The target is a bacterial CMP/dCMP-type deaminase domain-containing protein.

Target sequence: MISFDEMEQVAHQLISPTQLNKYIKYGHVGAVIQSKSGHIYTGINIDTACSMGFCAEHGAIAEMIKQGETRIIRMIAVNRHGNILPPCGRCREFISQIHPENIHAEVKVTQEKVLLLSELLPFDWKKQY

Starting nanobody (VHH): QVQLVESGGGLVQPGGSLRLSCAASGFTLSGVGMYWVRQAPGKGPEWLSHMSKNGIFIKYTDSVKGRFTISRDNAKNTLYLQMNSLKPDDTAVYYCVAMVLTRILLKYWGQGTQVTVSS

Nothing here comes from a binding experiment: every structure and every effect was predicted.

The first step changed binder Ile104 to Leu in CDR3 (numbering runs sequentially along each chain), and predicted affinity stayed about the same. Ile104 only grazed target Gly38 and His39, and Leu added an equally faint contact with target Ile40. With so little contact, exchanging one isomer for another probably had little to act on. The starting design remained the running best.

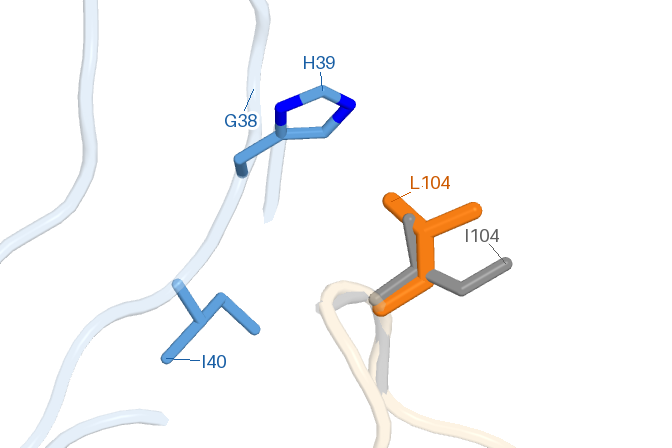
Binder Ile104 to Leu, with the old side chain in gray, the new one in orange and target Gly38, His39 and Ile40 in blue. Each close-up shows one of several predicted models, with close polar atoms joined by dashes; the discussion ignores those that don't recur across predictions.

Next came Phe57 to Trp in CDR2, which made the modelled interaction weaker. Phe57 had rested against target His12 and Gly82, whereas the Trp variant could not be placed reliably on the target. The larger ring may not have fitted the space, though there were no dependable new contacts to confirm that. Phe stayed.

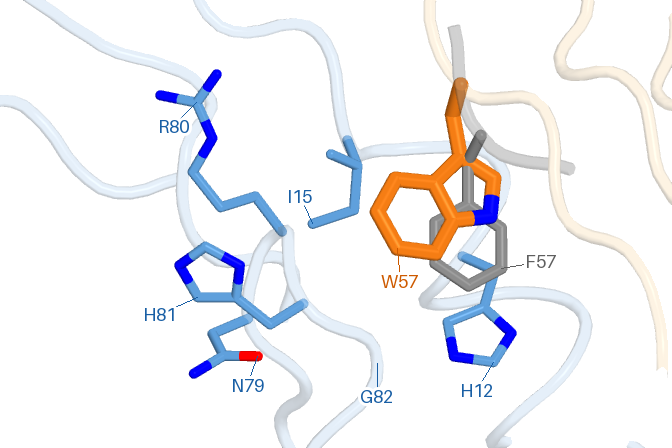
Binder Phe57 to Trp, shown with target His12, Ile15 and Asn79 through Gly82.

With Arg103 to Tyr in CDR3, predicted affinity was essentially unchanged. Arg103 lay against target His39 and Tyr41, formed a salt bridge with target Glu63, and shared a backbone hydrogen bond with target Ile40. Tyr preserved the packing and the backbone bond, and in place of the salt bridge it packed against and hydrogen bonded to target Glu63 and Gln67. This looked like an even trade, suggesting that a positive charge was not essential here. The running best kept Arg.

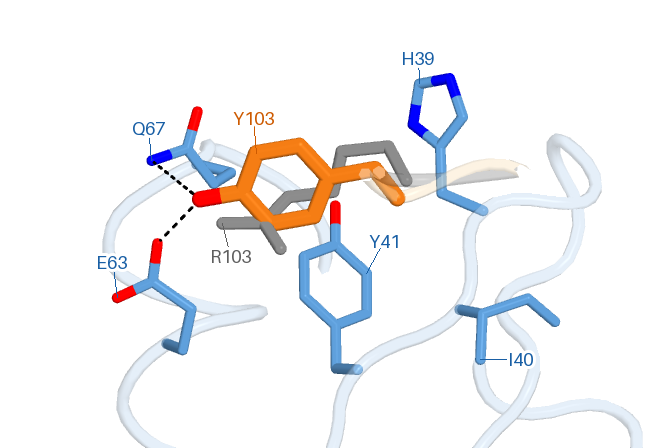
Binder Arg103 to Tyr among target His39, Ile40, Tyr41, Glu63 and Gln67.

Gly33 to Leu, Tyr35 to Phe and Phe57 to Arg were then made together, and predicted affinity decreased. In CDR1, Gly33 had just brushed target Gln13, while Tyr35 had hydrogen bonded to Gln13 and to the backbone of target Gln9. The variant had no trustworthy binding mode and was dropped. Added bulk at 33, the missing hydroxyl at 35 or the loss of the ring at 57 could each have contributed.

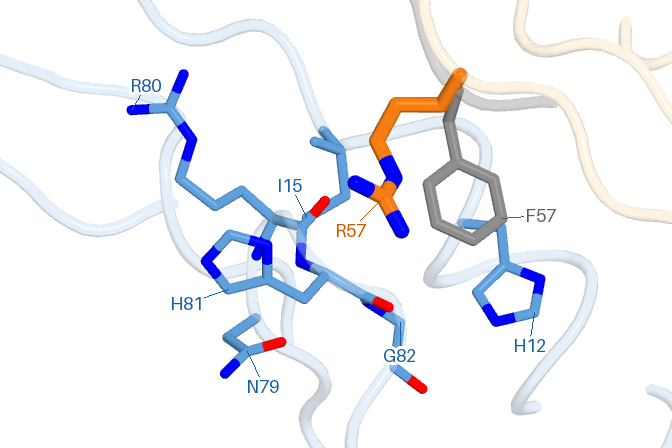
Binder Phe57 to Arg, with the variant laid onto the earlier design's pose, near target His12, Ile15 and Asn79 through Gly82.

The modelled interaction also got weaker with Phe57 to Gly alone. Gly left no side chain to cover target His12 and Gly82, and the binder's placement became uncertain. Together with the Trp result, this suggested a site that needed filling by a group of about Phe's size. The substitution was not kept.

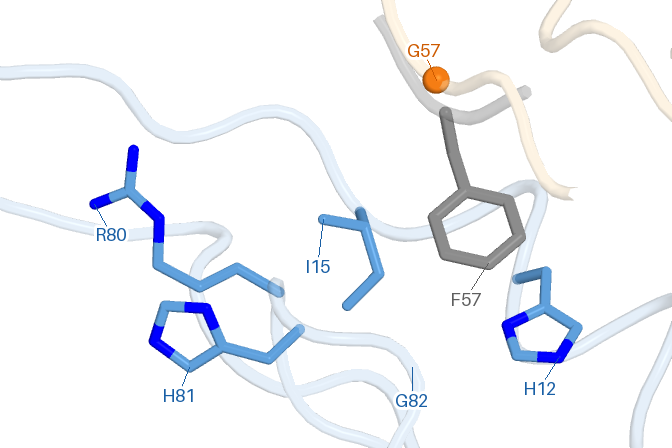
Binder Phe57 to Gly beside target His12, Ile15, Arg80, His81 and Gly82.

A step within CDR2 combined Ser52 to Arg, Phe57 to Ile and Lys59 to Tyr. Predicted affinity decreased. Beforehand, Ser52 had sat against target Gln13, Phe57 against target His12 and Gly82, and Lys59 had formed a salt bridge with target Glu8. No reliable complex emerged afterward, so crowding at 52, poorer packing at 57 and the lost charge at 59 all remained possible causes. The starting design was still the running best.

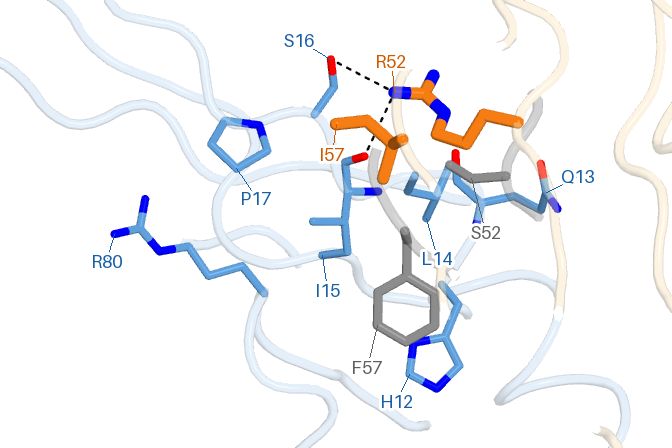
Binder Ser52 to Arg and Phe57 to Ile, with target His12 through Pro17 and Arg80.

Lys107 to Tyr in CDR3 made the modelled interaction stronger. The salt bridge from Lys107 to target Glu6 became a hydrogen bond from Tyr. Exposed salt bridges often contribute little because water competes for both charges, so a more rigid, neutral donor may have served better.

Contacts shifted in CDR2 as well. Binder His50 traded a hydrogen bond with target His12 for one with Gln13, binder Ser52 and Lys53 gained packing against target His12 and Gln13 respectively, and binder Ile56 lost contact with target Ser16. The benefit may therefore have been partly indirect. This variant became the running best.

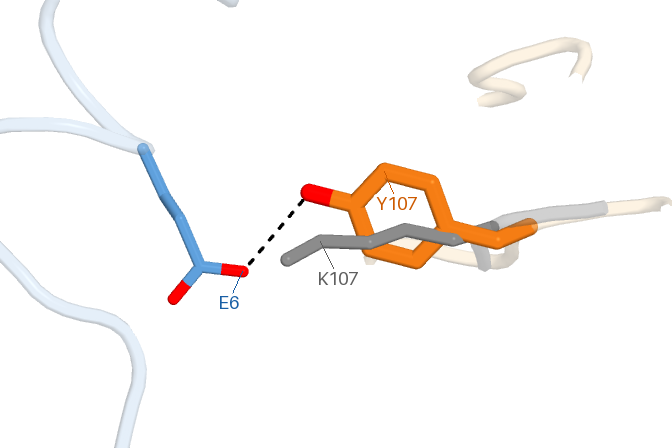
Binder Lys107 to Tyr next to target Glu6.

On that background, His50 to Ser, Phe57 to Tyr and Ile104 to Trp together decreased predicted affinity sharply. In the running best, His50 hydrogen bonded to target Gln9 and Gln13, Phe57 nestled among target His12, Ile15, Arg80, His81 and Gly82, and Ile104 skimmed target His39 and Ile40. The variant could not be positioned with confidence and was discarded. Ser may have been too short to replace His, or the extra hydroxyl at 57 or bulk at 104 may have been hard to accommodate.

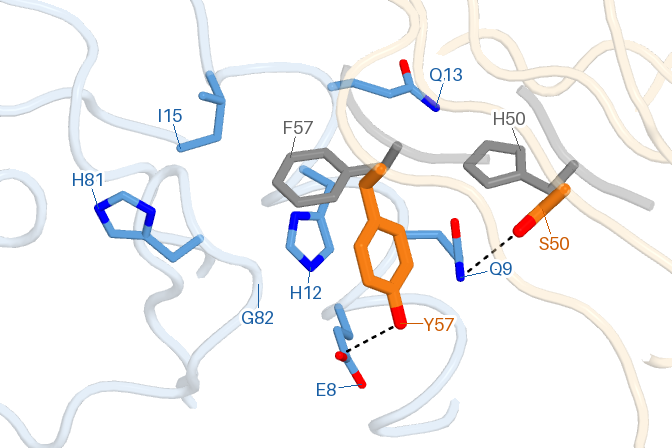
Binder Phe57 to Tyr and His50 to Ser, with target residues including Gln9, His12, Gln13, Ile15 and Gly82.

Ile104 to Leu was tried again, now with Tyr107 present, and the modelled interaction held about level. Ile made glancing contacts with target His39 and Ile40, and Leu extended these to Gly38. As before, the position seemed too peripheral for branching to matter, and Ile stayed.

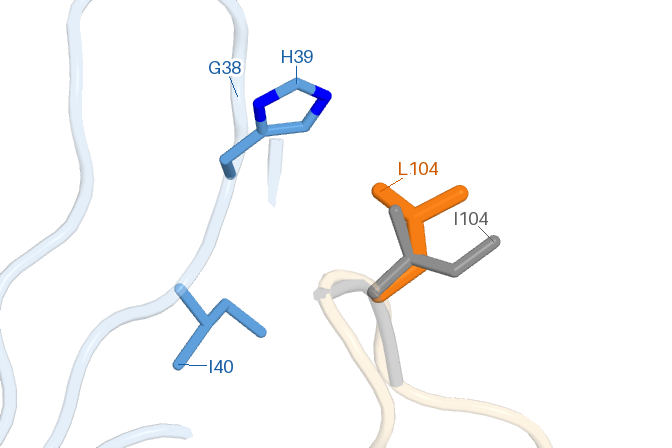
Binder Ile104 to Leu alongside target Gly38, His39 and Ile40.

The following step brought Lys53 to Ile, Phe57 to Glu and Met99 to Leu, and the modelled interaction got much weaker. Lys53 had packed against target Gln13 and bonded to it through its own backbone, while Met99 had lain across target Gln9, Val10 and Gln13. No credible arrangement was found for the variant. A carboxylate in the site that had held the Phe57 ring was a plausible cause, but this step could not separate it from the other substitutions. None was carried forward.

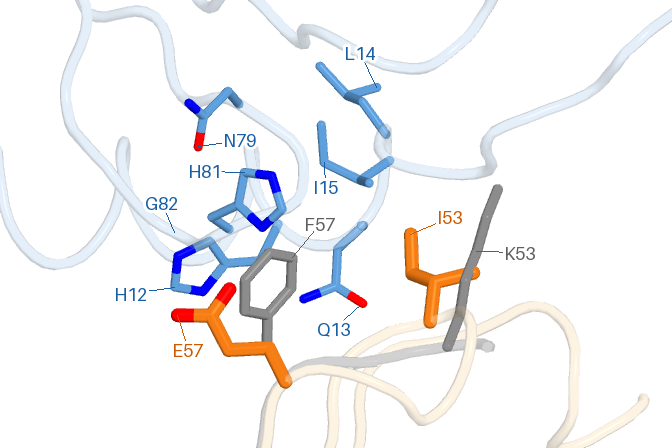
Binder Phe57 to Glu and Lys53 to Ile, with the variant superposed on the earlier design's pose, near target His12 through Ile15, Asn79, His81 and Gly82.

Predicted affinity decreased with Leu105 to Met in CDR3. Both side chains contacted target Ile2, Glu6 and Val10, and binder Leu101 even gained packing against Val10, so the contacts did not explain the loss. One possibility is that the more flexible Met cost more to hold in place. Leu105 was retained.

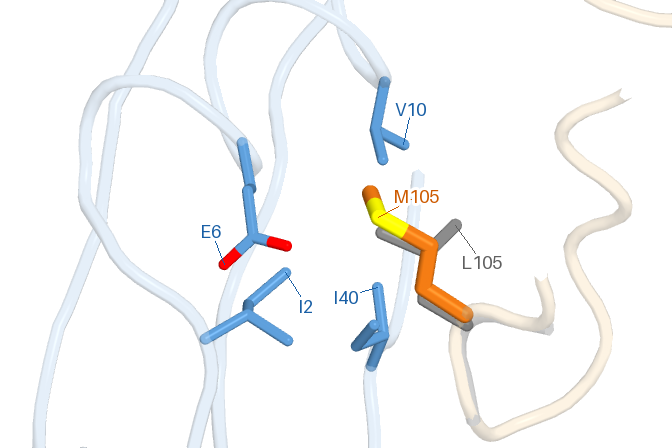
Binder Leu105 to Met with target Ile2, Glu6, Val10 and Ile40.

Nearby, Leu101 to Ile increased predicted affinity. Leu101 had leaned on Ile40 in a target strand, whereas Ile101 packed against Val10 and Gln13 on a target helix. Meanwhile, binder Leu105 picked up the contact with Ile40. Branching closer to the backbone apparently let the loop cover more of the helix without giving up the strand. Ile101 joined Tyr107 in the running best.

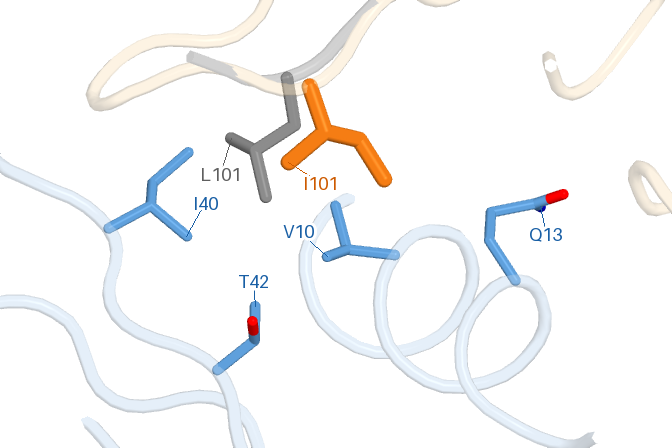
Binder Leu101 to Ile among target Val10, Gln13, Ile40 and Thr42.

When Phe57 to Glu was made by itself, the modelled interaction became far weaker. Phe had contacted target His12, Ile15, Arg80 and Gly82, and Glu kept only His12. Binder His50 also lost its hydrogen bonds to target Gln9 and Gln13, and binder Ser52 came away from His12. This suggested that the ring both filled its own site and steadied the rest of CDR2, jobs poorly suited to a strongly hydrated acid. The running best kept Phe.

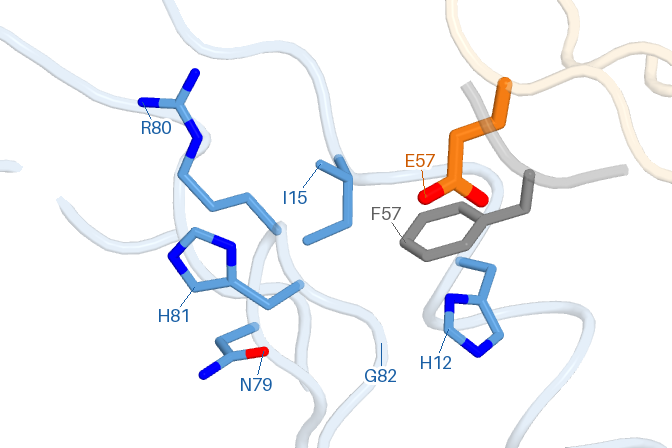
Binder Phe57 to Glu facing target His12, Ile15 and Asn79 through Gly82.

Arg103 to Pro produced a large decrease in predicted affinity. The backbone hydrogen bond with target Ile40 survived, as did packing against target His39. However, the contacts with target Tyr41 and Glu63 disappeared, including the salt bridge, and binder Leu105 lost its contact with target Glu6. Since Tyr had been tolerated here, the likely problem was Pro's short reach, perhaps compounded by its constraint on the loop. Arg103 stayed.

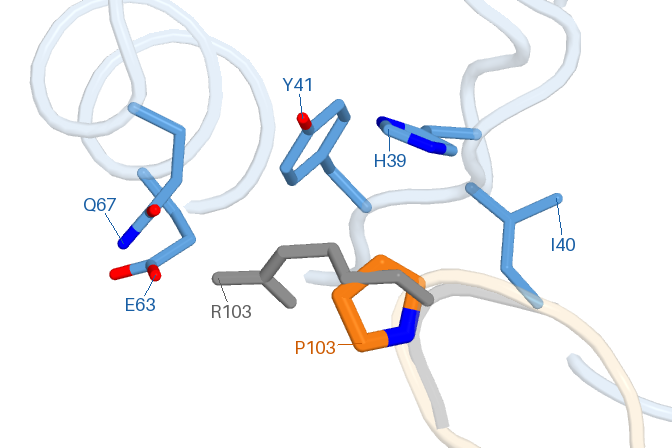
Binder Arg103 to Pro, shown with target His39, Ile40, Tyr41, Glu63 and Gln67.

Ser52 to Thr, Lys53 to His and Thr102 to Gly came as a set, and the modelled interaction got stronger. Thr52 kept Ser's contact with target His12 and also reached Gln13. His53 retained the backbone hydrogen bond to target Gln13 and, where Lys had packed against that residue, made further hydrogen bonds to its side chain and backbone. Position 102 stayed in marginal contact with target Ile40, and binder Phe57 regained contact with target His81. Fuller engagement of Gln13 was a reasonable explanation, although no substitution was tested alone. All three entered the running best.

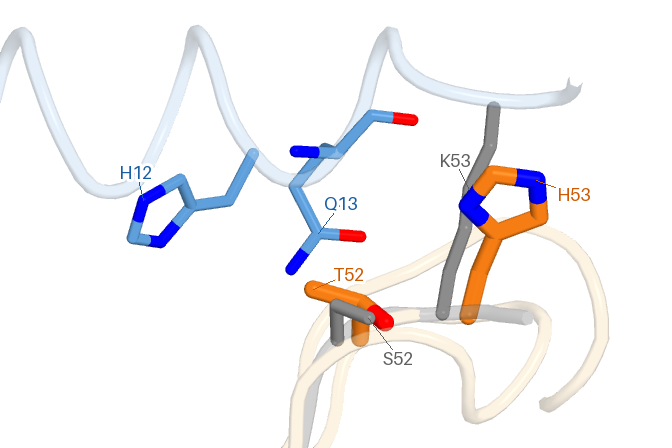
Binder Ser52 to Thr and Lys53 to His beside target His12 and Gln13.

In CDR1, Leu29 to Phe, Gly31 to Glu and Tyr35 to Phe were made together, and predicted affinity increased. Position 29 had no consistent target contact before or after. Gly31 had none either, but Glu31 hydrogen bonded to target Gln13 through its own backbone, so that contact did not point to a need for charge. Tyr35 by now only brushed target Gln9, whereas Phe35 packed against it. Elsewhere, binder His53 gained packing against Gln13 and binder His50 lost its hydrogen bond to it.

Tyr35 to Phe had also been part of an earlier set that decreased predicted affinity, so its own contribution remained unresolved. All three substitutions were kept.

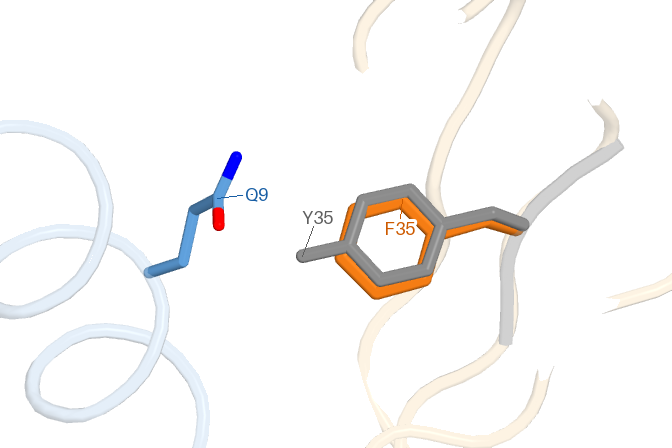
Binder Tyr35 to Phe next to target Gln9.

That design was the best overall, with a confidently modelled interface and a predicted affinity far above that of the start. It carried Leu29 to Phe, Gly31 to Glu, Tyr35 to Phe, Ser52 to Thr, Lys53 to His, Leu101 to Ile, Thr102 to Gly and Lys107 to Tyr.

Final sequence: QVQLVESGGGLVQPGGSLRLSCAASGFTFSEVGMFWVRQAPGKGPEWLSHMTHNGIFIKYTDSVKGRFTISRDNAKNTLYLQMNSLKPDDTAVYYCVAMVIGRILLYYWGQGTQVTVSS

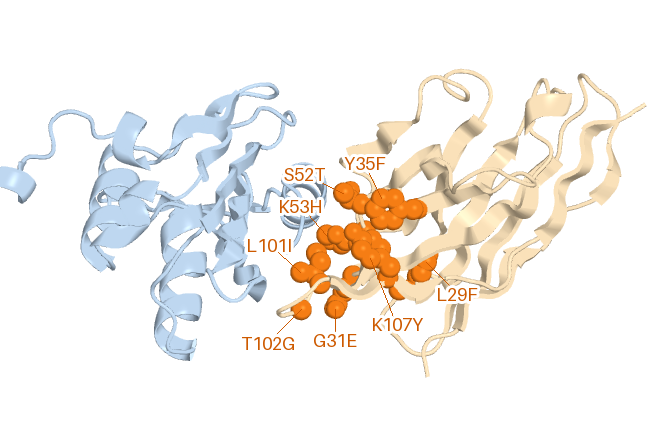
The whole final complex, with the target in pale blue, the binder in pale orange and the side chains that differ from the start as orange spheres.

Overall, the predictions favored a binder that covered the target helix from Glu6 to Gln13 and held the surfaces beside it. Target Gln13 was the polar hub, with hydrogen bonds from the backbones of binder Glu31, Gly33 and His53 and from the His53 side chain. Binder Phe35, His50 and Met99 surrounded target Gln9, and binder Thr52 lay against target His12 and Gln13, though these residue choices were tested only in groups.

Single substitutions gave clearer preferences. The models favored Phe at binder position 57, between target His12, Ile15 and the Arg80 to Gly82 loop. They preferred Ile at 101 and Leu at 105 over the hydrophobic patch of target Ile2, Val10 and Ile40, and Tyr over Lys at 107, opposite target Glu6. At 103 they called for a long side chain with a polar tip, Arg or Tyr, able to reach target Tyr41 and Glu63 while the backbone paired with Ile40. Position 104 accepted Ile or Leu about equally. The choices to avoid, by these predictions, were Trp, Gly or Glu at 57, Pro at 103 and Met at 105. Every variant that replaced Phe57, alone or in combination, had lower predicted affinity.